Client: A lone phenylalanine sits among the many charged side chains of a helical site on my target, ribosome-recycling factor from Actinomycetota.

The target sequence is: MSDIIDLTAAERRMQGAMESVRSNFATIRTGRANPSLLDRIEVEAYGTKMDLRSVASIGAPEPRLLTVTPFDPNSLKDIERAIRDADIGLNPQNDGKMLRLPIPELTEERRRELIRMARSMAEEARVSVRNVRRDEMRDVHELRREGEISQDDEHRAETELQQLTDSYVKRVDAVLADKEAELLEV

My starting minibinder is: MIEFKNLEEVKKEMEKLLTPKEIEEFFEELEEFRKEEGLKPATEKKQKYAFQIFYYRLKERAER

The two are predicted to dock like this:
């Protein structure tokens, strides 16, 4: 069987569009407490910088509340200072045993803005997927014009490429729906 | 939009628009995206809401 279209190469390009969506969606914060918000924080302890996770337990007991409980109570002020210095927009509340980090509520306006951003990013990905199809079909049409493939070969290639395209457009729609659900959840 | 009672009801309706393989691939893709954001695996309730939104988007597009 002759392979007229390298569907593996076309699919690889479409996977690139999915990776772009993943990267873009990672920049959209949901407004929910997630310990990963503190991943980049380093605390100076014992003369060296250490990851926050290595010196404290991080919890999310409520949807918009993070807690930081030091393993060593004497580190509490150092951990608080590190969090304030990181300038991540959180205002730690120190009760002498742990830090409470309230996560600001998303306003209705901000939530709608983030949903519009996600939808725009998804549309860009769908356009990218369709562009891959268009570019590959141009090559197929050229092969047909040059007599390298039959009309039946061209039709089969068009069908297979459209099926692949439809699959990836649906994949973009699915991840967008998941992101929308996360942004709408109260 | 009509809210489905559970994830199985959404899956059953999605089979009218998608193959079982496509549905499974979408579940895998969604969990991969959630991992990249540092989120816990989705509960069935969250999966139901996400697929409910997805289902109605697909249905609307198919009816055009």
């Amino acid at each position: 069987m002759s392979d007229i279209i390298d569907l593996t190469a076309a699919e690889r390009r479409m996977q690139g569009a999915m990776e772009s969506v993943r990267s873009n969606f990672a920049t959209i914060r949901t407004g929910r407490a997630n310990p990963s918000l503190l991943d980049r924080i380093e605390v100076e302890a014992y003369g060296t910088k250490m990851d926050l996770r290595s010196v404290a337990s991080i919890g999310a007991p409520e949807p918009r509340l993070l807690t930081v409980t030091p393993f060593d109570p004497n580190s509490l002020k150092d951990i608080e200072r590190a969090i304030r210095d990181a300038d991540i927009g959180l205002n730690p509340q120190n009760d002498g045993k742990m830090l409470r980090l309230p996560i600001p509520e998303l306003t209705e306006e901000r939530r709608r803005e983030l949903i519009r951003m996600a939808r725009s990013m998804a549309e860009e990905a769908r356009v990218s997927v369709r562009n891959v199809r268009r570019d590959e079909m141009r090559d197929v049409h050229e092969l047909r014009r040059e007599g390298e493939i039959s009309q039946d070969d061209e039709h089969r290639a068009e069908t297979e490429l459209q099926q692949l395209t439809d699959s990836y457009v649906k994949r973009v729609d699915a991840v967008l729906a998941d992101k929308e659900a996360e942004l709408l959840e109260v | 939009m009509i809210e489905f009672k559970n994830l199985e009801e959404v899956k059953k309706e999605m089979e009218k628009l998608l193959t079982p393989k496509e549905i499974e691939e979408f579940f895998e893709e969604l969990e991969e995206f959630r991992k990249e954001e540092g989120l816990k695996p989705a509960t069935e309730k969250k999966q139901k809401y996400a697929f409910q939104i997805f289902y109605y988007r697909l249905k609307e597009r198919a009816e055009r």

Consultant: Every structure and outcome we discuss is computed, not measured in an assay. Each trial is compared with the best design so far, the template.

Client: Does F26V/E37K/R57Y in the binder cost us anything in binding?

Consultant: No, it gains predicted binding and becomes the template. On binder helix 3, R57 pairs with target E180 but lies near the positive target R119. Tyrosine removes that repulsion, hydrogen-bonds to E180 and lies against target D173, L176 and A177. On helix 2, V26 gives up most of the packing on target K170 and R171, and K37 loses a salt bridge to target K179. The tyrosine looks helpful, but no substitution can be credited alone.

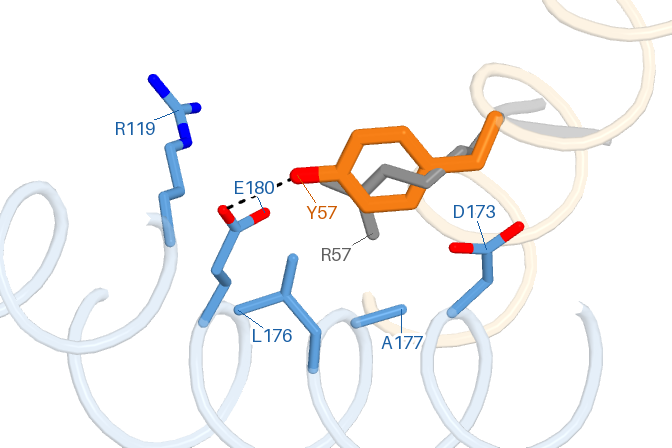
R57Y beside target R119, D173, L176, A177 and E180, with the old side chain gray, the new one orange and target residues blue. The close-ups each come from a single predicted structure, whose polar contacts are dashed; the description keeps to bonds found in a majority of the models.

Client: Does binding get worse or better with L30Y?

Consultant: Far worse, the prediction says. Binder L30, on helix 2, rests against target A174, V175 and D178. With tyrosine, no reliable bound arrangement emerges, perhaps because the ring is too large to fit there.

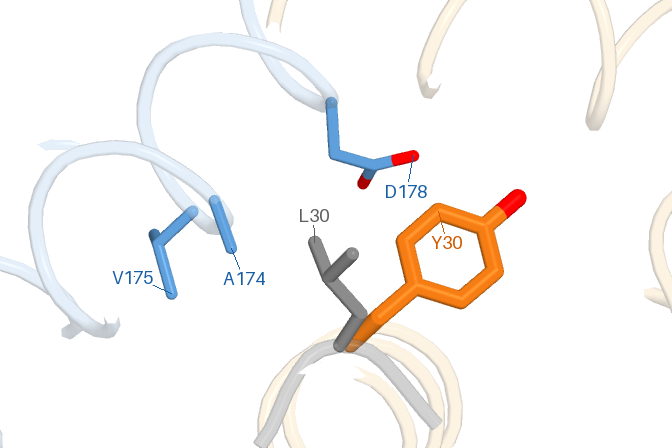
L30Y with target A174, V175 and D178.

Client: Tell me whether R61N affects binding.

Consultant: It isn't predicted to, so the template stays. Binder R61, on helix 3, touches target V169 and pairs with target D173, but sits near target R126 and R130. Asparagine only grazes D173, so losing both attraction and repulsion may even out.

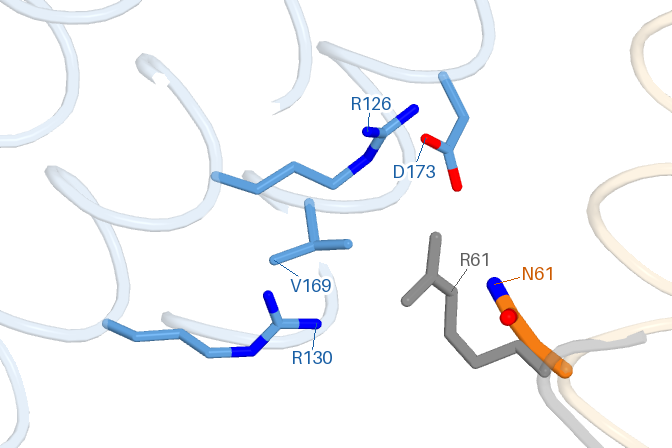
R61N among target R126, R130, V169 and D173.

Client: Does E25N/L30K/F33M cost us anything?

Consultant: Yes, predicted binding weakens. Along binder helix 2, N25 hydrogen-bonds to target S167 and R171 but cannot keep the salt bridge to R171. K30 trades nonpolar packing for a salt bridge to target D178, and M33 loses the ring's contact with target F25. Any of these could contribute.

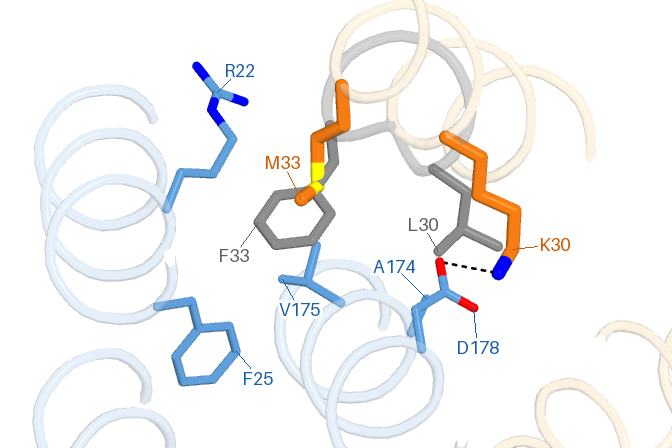
F33M and L30K with target R22, F25, A174, V175 and D178.

Client: Is binding worse or better with F33Y?

Consultant: Better, by prediction, and this becomes the template. The ring keeps its contacts with target R22, F25 and V175 and now reaches target D178, which also gains a salt bridge from binder K37. Tyrosine plausibly suits a nonpolar patch with a charged rim.

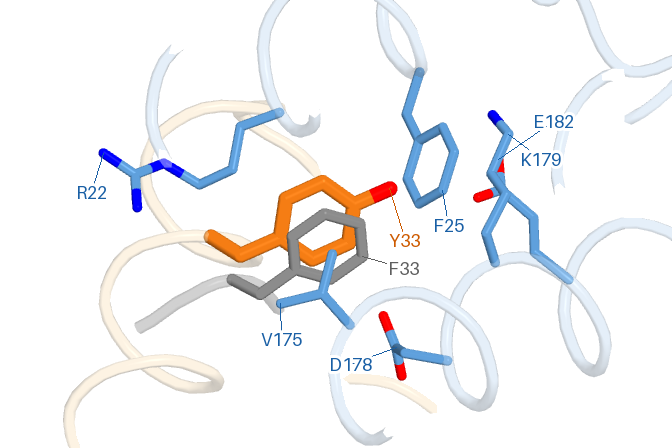
F33Y with target R22, F25, V175 and D178.

Client: Tell me whether K46N/I53K/F54I affects binding.

Consultant: It seems to: modelled binding weakens sharply. On the template's helix 3, K46 touches target E182 and E185, I53 covers target A177, E180 and A181, and F54 meets target D173 and A174. The variant cannot be placed with confidence. Disrupted packing over the alanines is a possible cause, but the three effects are not separated.

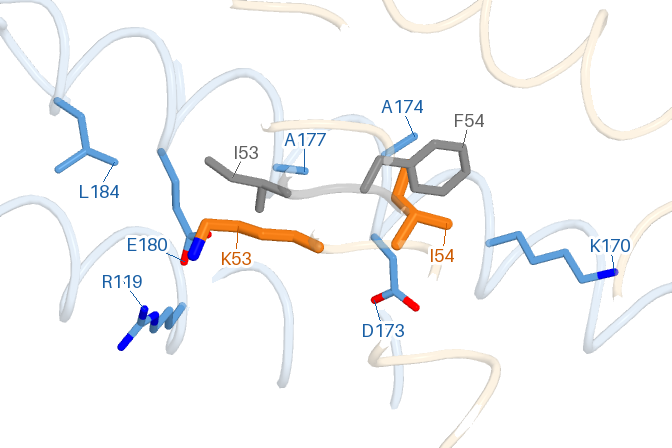
I53K and F54I near target D173, A174, A177 and E180.

Client: Does L39R cost us any binding?

Consultant: No cost; predicted binding holds, though without a gain the template keeps leucine. This binder loop residue exchanges contact with target N34 for a salt bridge to target D178. That aspartate already pairs with binder R34 and K37, so another partner may add little.

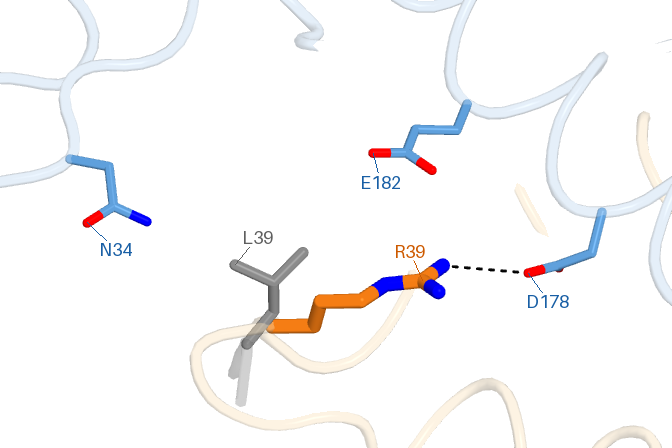
L39R with target N34, D178 and E182.

Client: Can you tell me whether binding gets worse or better with E25K?

Consultant: Much worse, as modelled. Binder E25 hydrogen-bonds to target S167 and forms a salt bridge with target R171. Lysine still touches R171 but loses both bonds, and binder K46 slips off target E182. Putting a positive charge beside that arginine is probably unfavorable.

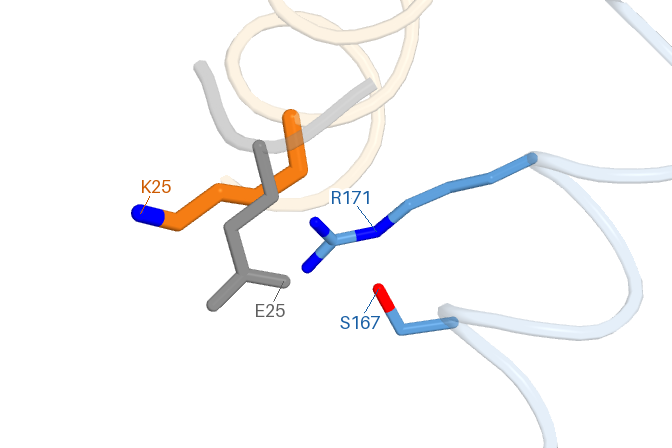
E25K beside target S167 and R171.

Client: Tell me whether Y49R affects binding.

Consultant: It doesn't appear to in the predictions, so tyrosine stays. Binder Y49, on helix 3, leans on target A181 and L184. Arginine keeps only A181, suggesting that the leucine contact is dispensable.

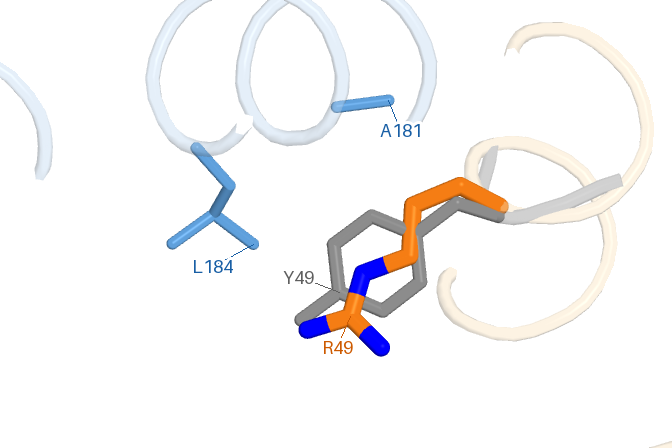
Y49R beside target A181 and L184.

Client: Do we lose anything with L30F?

Consultant: Yes, a great deal of predicted binding. In this template binder L30 sits against target D178, and phenylalanine yields no trustworthy complex. Tyrosine behaves likewise, which points to ring bulk rather than the hydroxyl as the trouble.

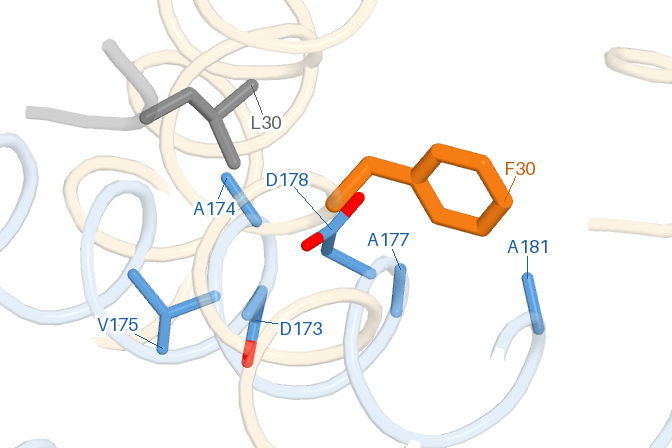
L30F laid onto the template's pose, near target A174, V175 and D178.

Client: Does I53R make binding worse or better?

Consultant: Far worse is the expectation. Binder I53 covers target A177, E180 and A181, whereas the arginine variant finds no dependable placement. The small alanines probably favor a compact nonpolar partner over a long charged one, even with a glutamate nearby. That fits the earlier trial containing I53K.

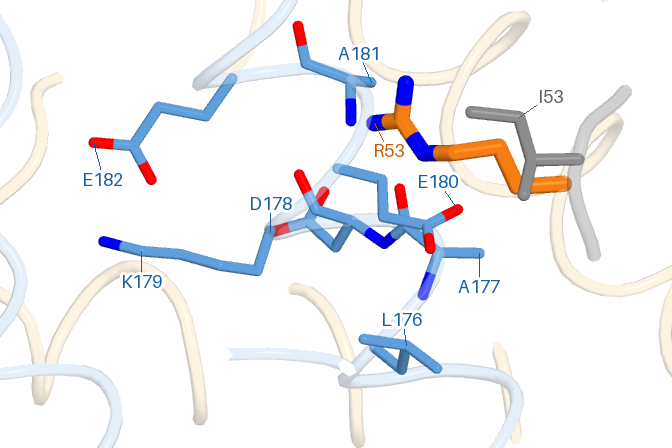
I53R laid onto the template's pose, near target A177, E180 and A181.

Client: Tell me whether E36W affects binding.

Consultant: It seems to: computed binding falls steeply. Binder E36, on helix 2, forms a salt bridge with target R22. Tryptophan spreads over target R22, S23 and A26, but the charge pair goes, binder Y33 loses target F25, and binder K46 loses target E182. The added surface apparently cannot repay those losses.

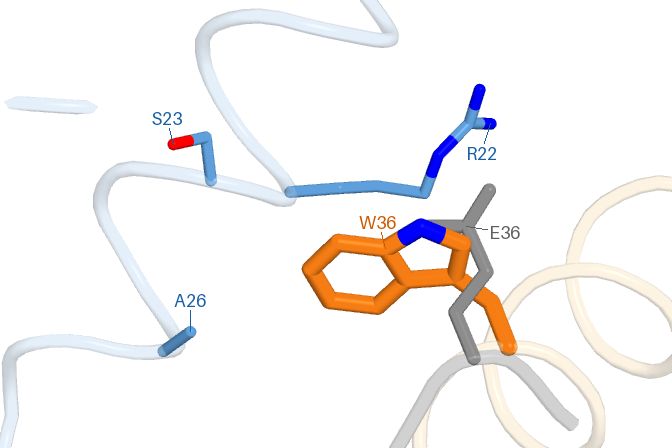
E36W with target R22, S23 and A26.

Client: Does R34M cost us anything?

Consultant: Yes, the predicted loss is large. Binder R34, on helix 2, lies against target D178 and pairs with its charge. Methionine scarcely reaches it, the binder shifts, and its Y49 leaves target A181 and L184. A polar link here may hold the binder in register.

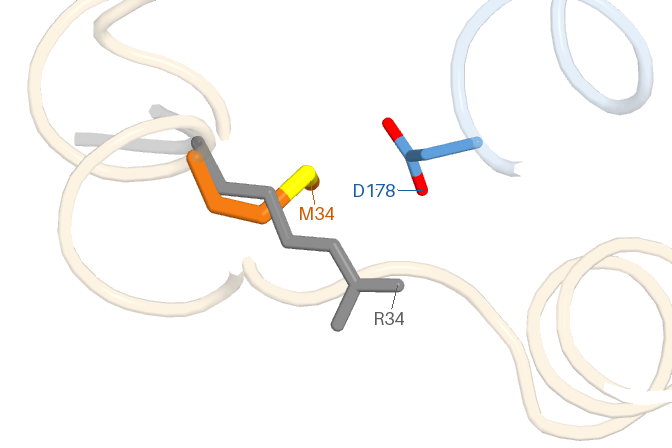
R34M beside target D178.

Client: And is binding worse or better with R34H?

Consultant: Most likely neither, going by the prediction, so arginine stays. Histidine remains against target D178 and hydrogen-bonds to it. Set beside methionine, this suggests the position needs a polar bond, though not necessarily a salt bridge.

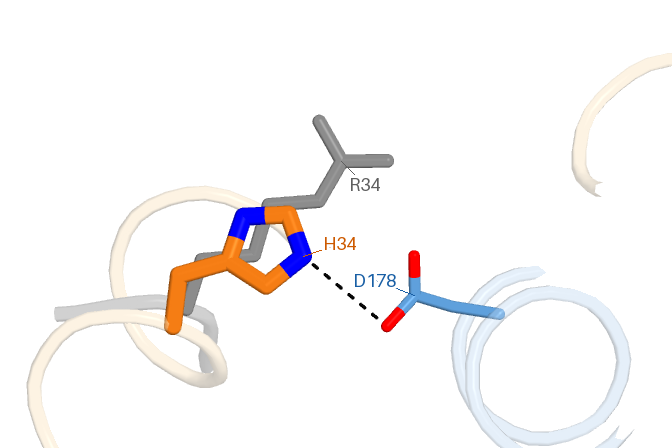
R34H beside target D178.

Client: Tell me whether K46F affects binding.

Consultant: It seems to: predicted binding improves, giving a new template. Binder K46 touches target E182 and E185 but sits near the positive target R32. Phenylalanine settles against target D178, A181 and E182. The gain may come from relieving the repulsion, covering the alanine, or both.

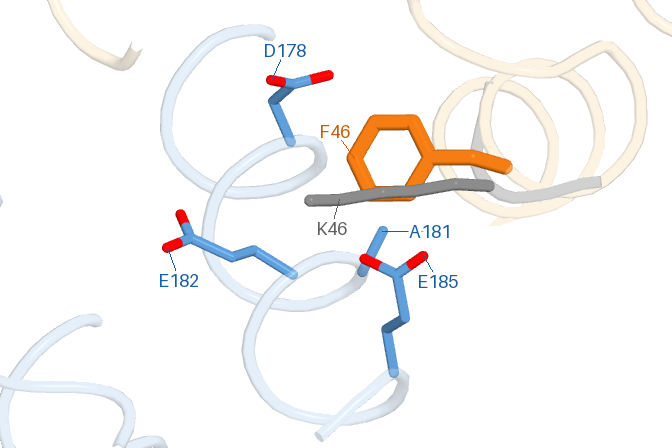
K46F with target D178, A181, E182 and E185.

Client: Does L30V/Y49R/L58R cost us any binding?

Consultant: No cost; modelled binding holds, and the template is unchanged. Binder V30 keeps leucine's contacts with target A174 and D178, while R49 loses target L184 and only brushes A181. On helix 3, R58 gains a salt bridge to target D173 but puts its charge beside target K170, where leucine simply packs. Gains and losses may offset each other.

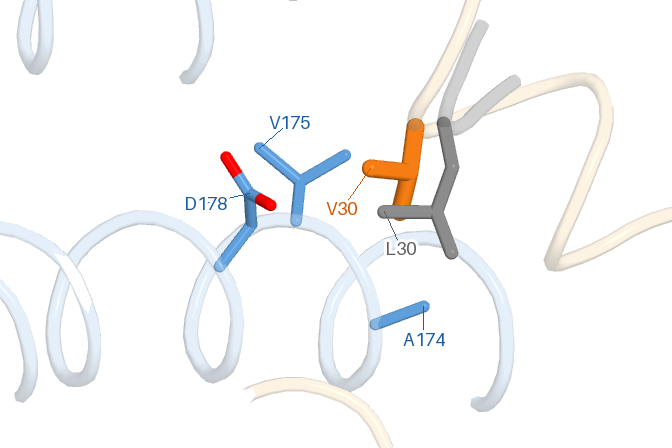
L30V with target A174, V175 and D178.

Client: Which design is best overall?

Consultant: The one carrying F26V/F33Y/E37K/K46F/R57Y. It is predicted to bind far better than the start, with a confidently modelled interface.

Its sequence is: MIEFKNLEEVKKEMEKLLTPKEIEEVFEELEEYRKEKGLKPATEKFQKYAFQIFYYYLKERAER

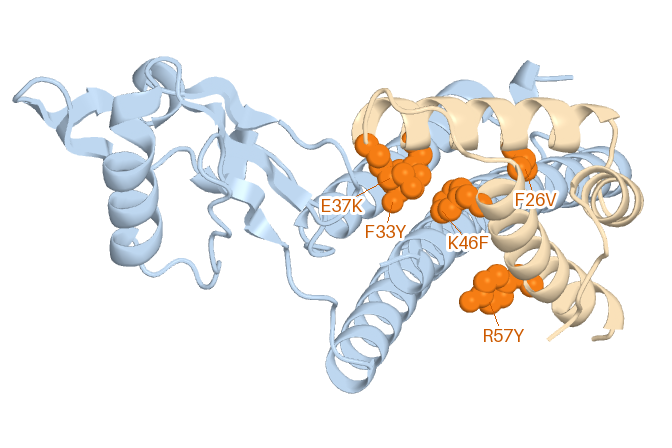
The whole final complex, with the target pale blue, the binder pale orange and side chains that differ from the start as orange spheres.

Client: So what does this target want from a binder?

Consultant: The predictions favor nonpolar cover over target A174, A177 and A181, with compact aliphatic side chains at binder positions 30 and 53. They favor aromatic rings around that core: binder Y33 against target F25 and V175, F46 against target A181, and possibly Y57 against target L176 and E180, though its effect is never isolated.

They also favor matched polar partners: acids at binder 25 and 36 facing target R171 and R22, and arginine or histidine at binder 34 bonding to target D178. Binder positions 39, 49 and 61 appear more tolerant. On the binder, they argue against aromatic rings at 30, positive charge at 25 or 53, and trading the polar bonds at 34 or 36 for hydrophobic side chains.